# Shaping a helical minibinder against a TetR repressor

A tryptophan, accompanied by two phenylalanines, marks one end of the binding site on this target, a TetR/AcrR family tetracycline transcriptional repressor from Pseudomonadota.

Target sequence: MAKIRRDEVASAALELLDVVGLDGLSTRRLAEKLGVESATLYWHFRDKSALLGEMASLVLARHHTIGVPEDIADWPVWFADNARSFRRALLAHRDGALLHAGTTPNQAEFARILPKVAYLVSAGFSESDAQMALLAAGPVHRGLRAGGAGA

Starting binder, 72 residues: DRDRKRRKFQRKVEKLFDKVLKDADVIKEMAKGGGDEKSARKIVKQAKKIIRLMRRLEDLFEDFAFDFMDDD

That tryptophan is the target's W75, and with F79 and F125 it forms an aromatic patch under the binder's second helix. The binder's first helix follows a stretch of the target where nonpolar side chains mix with the charges of D23, D81, R84 and R87.

All structures and binding effects here are computed, not measured. Each mutant carries one or more swaps in the binder and is compared with the template, the best design so far.

## 1. I51G

I51G is predicted to impair binding severely. The isoleucine, on the second helix, nestles among the target's F125, D129, M132 and A133, whereas glycine only grazes the last two. A new salt bridge from binder K48 to target D129 does not compensate. Lost packing is the likely cause, and glycine may also loosen the helix.

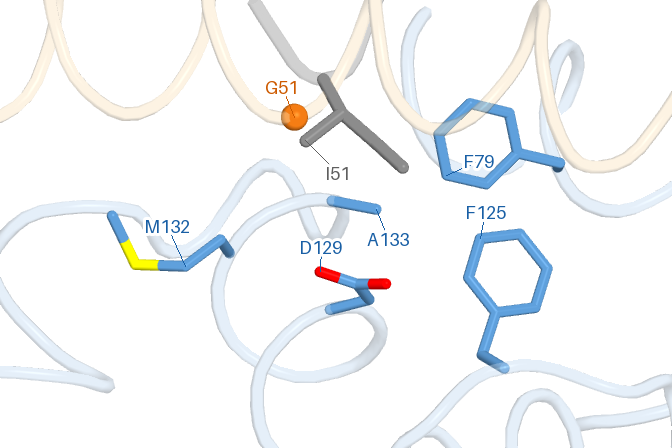
I51G, with the old residue in gray, the new in orange, and target F79, F125, D129, M132 and A133 in blue. Each close-up shows one of several predicted models, with close polar atoms joined by dashes; the text counts only contacts that most of the models share.

## 2. A31D

The swap A31D is predicted to impair binding. On the first helix, alanine just reaches the target's P76 and V77, and aspartate presses against both. Contact increases, but a charge beside nonpolar groups probably sheds water without finding a partner.

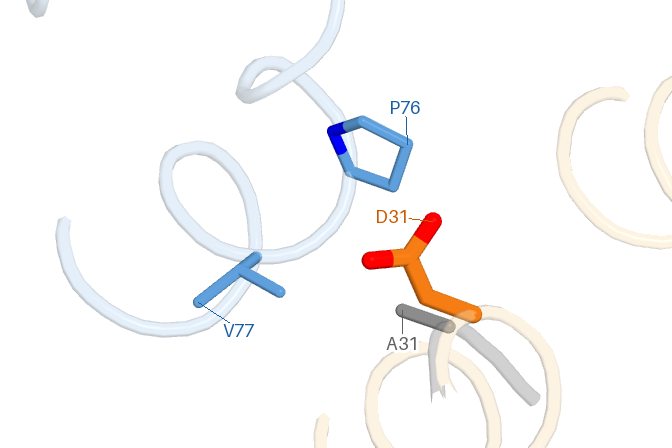
A31D beside target P76 and V77.

## 3. A24M

With A24M, predicted binding is greatly impaired. This first-helix alanine rests on target A80, and methionine extends to F79 and A83 as well. Some neighbors gain contacts, but binder I27 and A47 both lose target F79, and A47 also loses W75. The longer side chain seems to lever the binder off the aromatic patch.

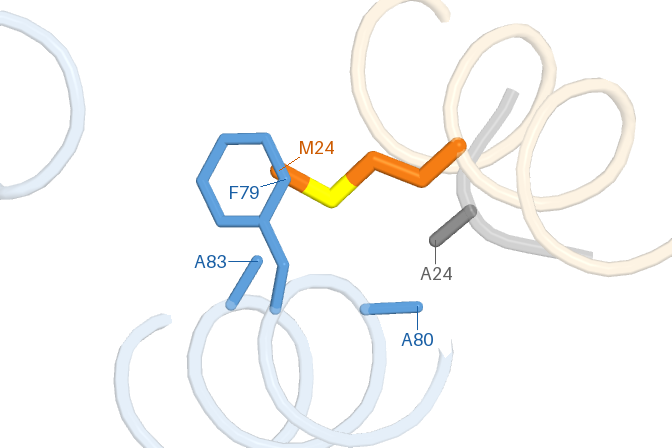
A24M with target F79, A80 and A83.

## 4. F17Y+R55Y

F17Y+R55Y leaves predicted binding about the same. On the first helix, Y17 keeps phenylalanine's contacts with target F86, R87 and L90 and adds a hydrogen bond to the backbone of A83. On the second, Y55 lies against target M132 as arginine does. An added hydrogen bond need not bring a net gain, though the swaps could also offset each other.

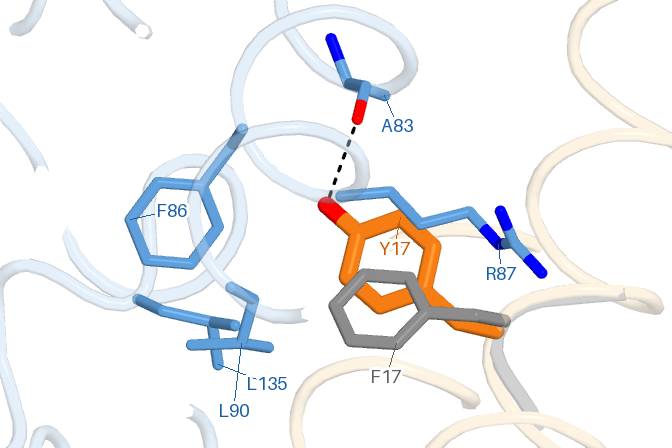
F17Y among target A83, F86, R87, L90 and L135.

## 5. A47N+I51R

A47N+I51R is predicted to impair binding sharply. In the template, these second-helix residues cover the aromatic patch and the surface around target M132. The mutant cannot be placed reliably, so its contacts are unknown. Larger, polar side chains plausibly fit poorly on this mostly nonpolar surface.

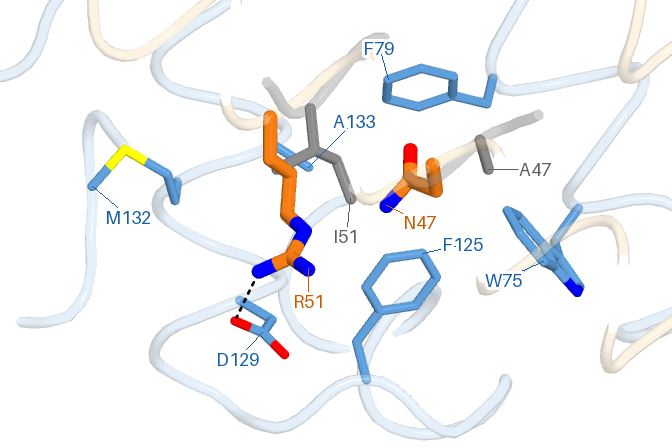
A47N+I51R with target W75, F79, F125, D129, M132 and A133.

## 6. V13M

V13M is predicted to improve binding, and this mutant becomes the template. Valine and methionine both sit against target A97 from the first helix, so the contacts do not explain the gain. The flexible methionine may simply settle more comfortably.

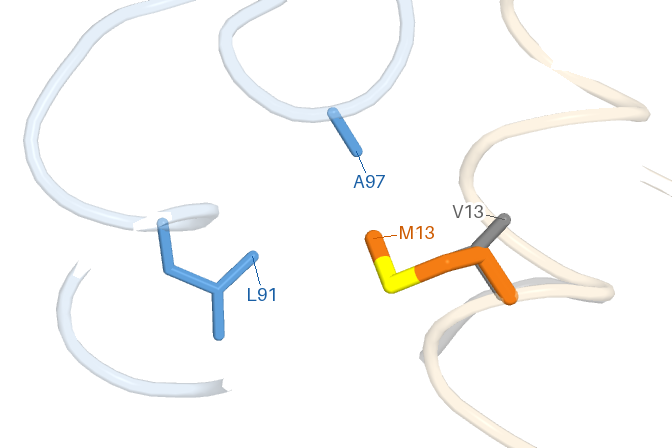
V13M near target L91 and A97.

## 7. I51V+F64Y

Together, I51V+F64Y are predicted to impair binding. Valine holds on to target D129 and M132 but gives up F125 and A133, and binder A47 loses target F79. Farther along the second helix, either ring at position 64 only skims target L98. The contacts point to the shorter valine, although neither swap is tested alone.

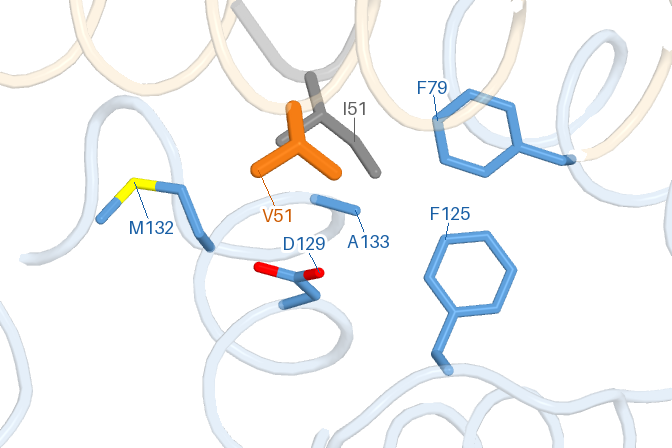
I51V facing target F79, F125, D129, M132 and A133.

## 8. R6Y+I51F

Impaired binding is predicted for R6Y+I51F. On the first helix, tyrosine trades arginine's salt bridge with target D23 for a hydrogen bond. Binder F51 keeps isoleucine's partners and adds target F79, while binder I27 loses F79 and binder V44 shifts from target W75 to F125. The lost charge pair, crowding by the new ring, or both could be responsible.

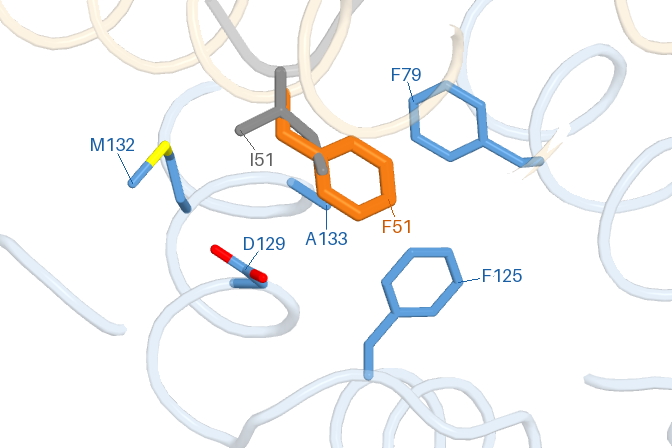
I51F among target F79, F125, D129, M132 and A133.

## 9. A65M+F68Y

A65M+F68Y, late in the second helix, is predicted to impair binding. Methionine turns alanine's faint touch on target A101 and G102 into fuller contact. The ring at binder position 68 leaves target L52 and G102 to lie on L98 and hydrogen bond with D23. That move may cost more than it returns, but the two effects cannot be separated.

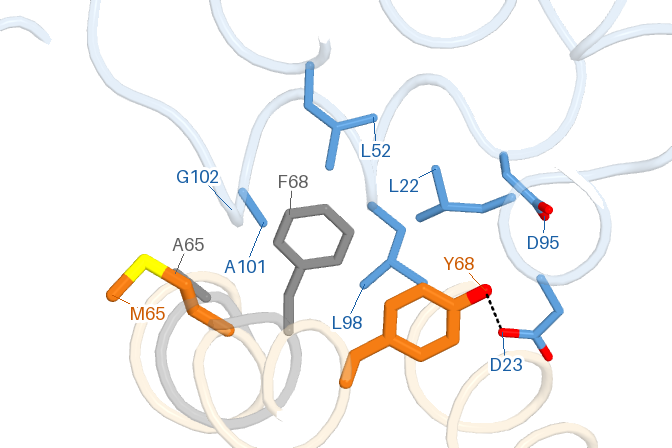
A65M+F68Y with target D23, L52, L98, A101 and G102.

## 10. D25Y

The single swap D25Y is predicted to impair binding. The first-helix aspartate forms a salt bridge with target R84, while tyrosine finds no lasting partner. This suggests that the charge pair contributes to the interface.

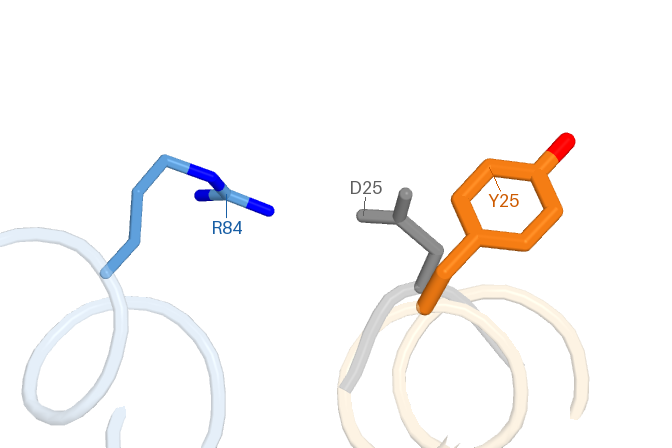
D25Y opposite target R84.

## 11. E62F

Predicted binding is essentially unchanged by E62F. The second-helix glutamate leans on target P139, and phenylalanine makes no consistent contact, so that interaction appears dispensable.

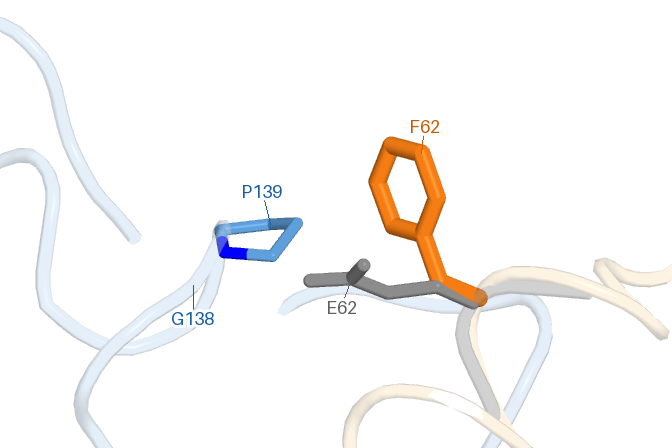
E62F near target G138 and P139.

## 12. D72L

D72L makes little difference to predicted binding. At the binder's tail, aspartate hardly reaches the target's K48, and leucine rests against it. A contact made from a presumably mobile chain end may be worth little.

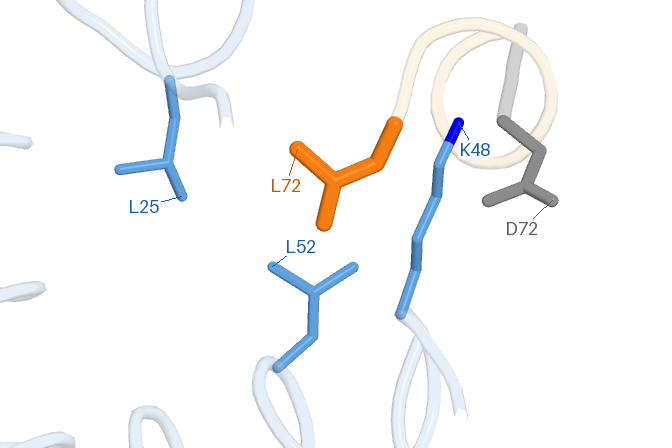
D72L near target L25, K48 and L52, with the old binder overlaid on the new pose.

## 13. R6W

R6W is predicted to impair binding. Tryptophan spreads over target L22, D23 and L98, but it cannot reproduce arginine's salt bridge with D23. Arginine probably suits this spot because it offers both a charge for the aspartate and a hydrocarbon stem for target L98.

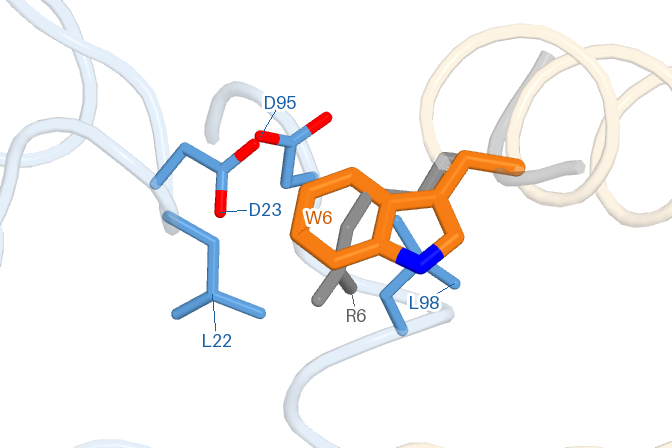
R6W with target L22, D23, D95 and L98.

## 14. I43V+F68L

For I43V+F68L, the prediction is strongly impaired binding. Early in the second helix, valine retains isoleucine's contacts with target W75 and P76, but its binder neighbor V44 loses W75. Binder L68 meets target L98 instead of L52 and G102. Trimming both ends of the helix may loosen its seating, with each swap's share unknown.

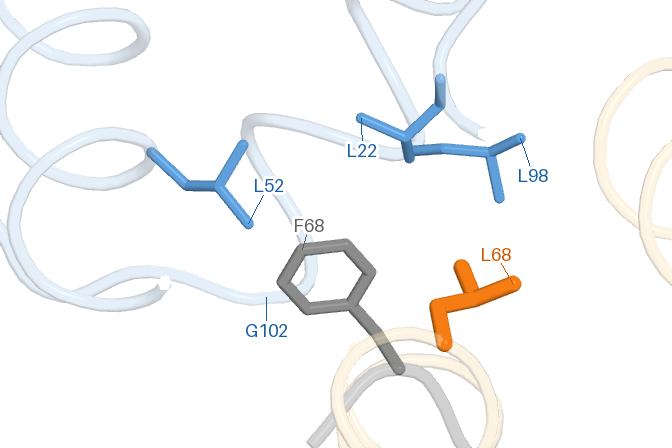
F68L with target L22, L52, L98 and G102.

## 15. R6F+F61Y

R6F+F61Y is predicted to impair binding substantially. Like tryptophan, binder F6 covers target L22, D23 and L98 without the salt bridge. Binder Y61 stays on target H100 and A101, gains a hydrogen bond to H100, and exchanges L90 for L135. The missing charge likely contributes, and the new hydroxyl may add a cost of its own.

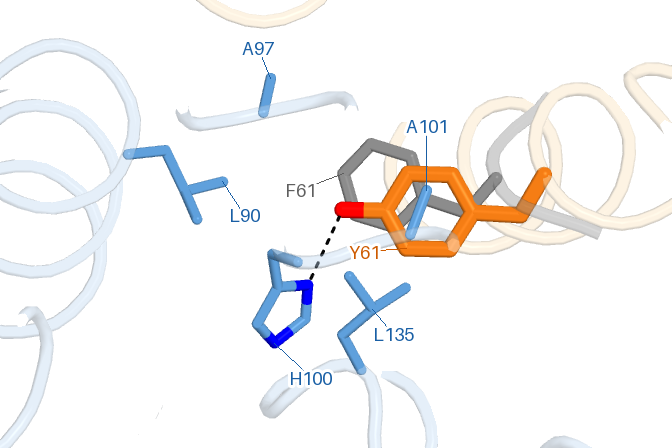
F61Y among target L90, A97, H100, A101 and L135.

## 16. R6I+I43V

R6I+I43V heavily impairs predicted binding. Binder I6 loses both the salt bridge to target D23 and the contact with L98, merely brushing D23 and D95. Binder V43 still meets target W75 and P76, but binder A47 slips off target F79. Both mutants containing I43V fare very poorly, which casts suspicion on that swap without isolating it.

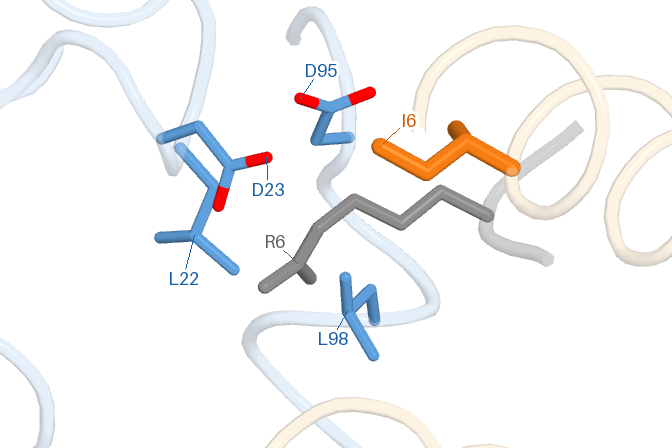
R6I near target L22, D23, D95 and L98.

## 17. F9Y

Adding a hydroxyl through F9Y is predicted to impair binding. The first-helix phenylalanine lies across target A97 and L98, whereas tyrosine keeps only a glancing contact with L98. The polar tip probably displaces the ring from this nonpolar surface.

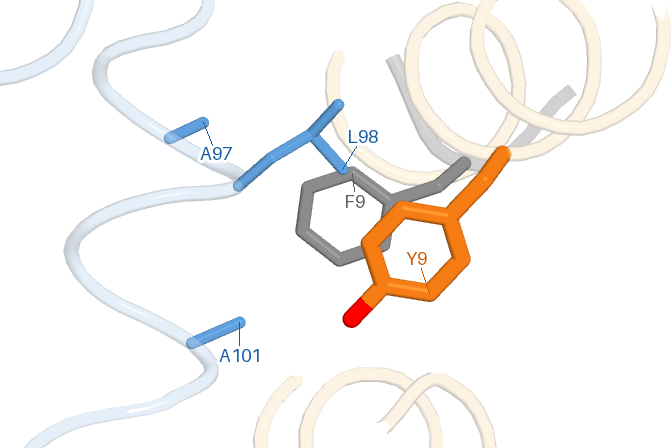
F9Y beside target A97, L98 and A101.

## 18. E14N+F17W

E14N+F17W is predicted to improve binding, and both first-helix swaps join the template. Where glutamate only grazes target L91, asparagine hydrogen bonds to target R87, which loses its salt bridge with binder D18. Tryptophan keeps phenylalanine's contacts with target F86, R87 and L90 and also reaches L135, while binder F61 gains target A97. The larger ring may fill the space better, but the credit belongs to the pair.

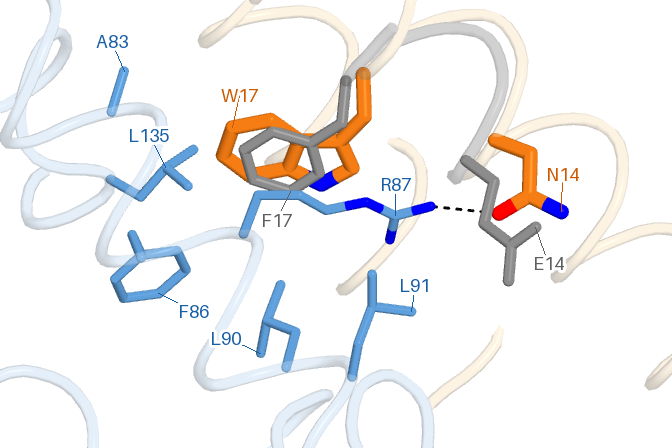
E14N+F17W with target A83, F86, R87, L90, L91 and L135.

## What this target wants from a binder

The best design overall is V13M+E14N+F17W, which is predicted to bind better than the starting design and has a confidently modelled interface.

Final sequence: DRDRKRRKFQRKMNKLWDKVLKDADVIKEMAKGGGDEKSARKIVKQAKKIIRLMRRLEDLFEDFAFDFMDDD

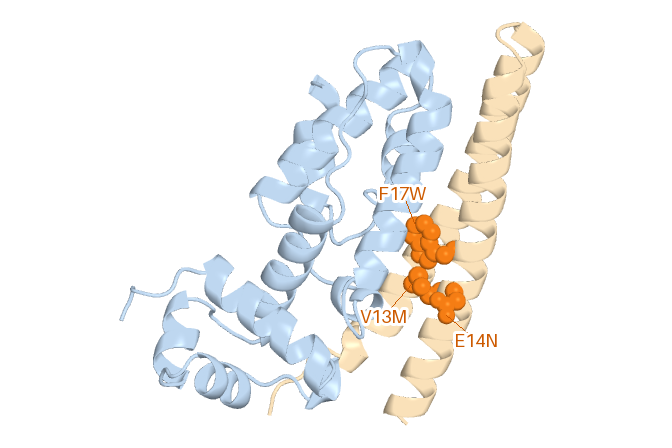
The final complex, with the target in pale blue, the binder in pale orange and the side chains of V13M+E14N+F17W as orange spheres.

Around the target's W75, F79 and F125, the predictions favor nonpolar side chains of closely matched size. Isoleucine fares best among the residues tried at binder position 51, and evidence from paired swaps supports keeping I43 and A47. Nearby on the binder, they favor a small residue at 24 and alanine over aspartate at 31.

Along the binder's first helix, they favor phenylalanine at 9 and methionine at 13 against target A97, and asparagine at 14 together with tryptophan at 17 around target R87. Two charge pairs appear worth preserving: binder R6 with target D23, and binder D25 with target R84. On the second helix, binder F61 and F68 are the safer choices, though each is changed only alongside another swap, while positions 62 and 72 tolerate the swaps tried.

The predictions argue against hollowing out or overfilling snug positions, placing polar groups on nonpolar surfaces, and trading those two salt bridges for bulk. Extra contact alone is a poor guide, since several mutants touch more of the target at the swapped position and are still predicted to bind less well.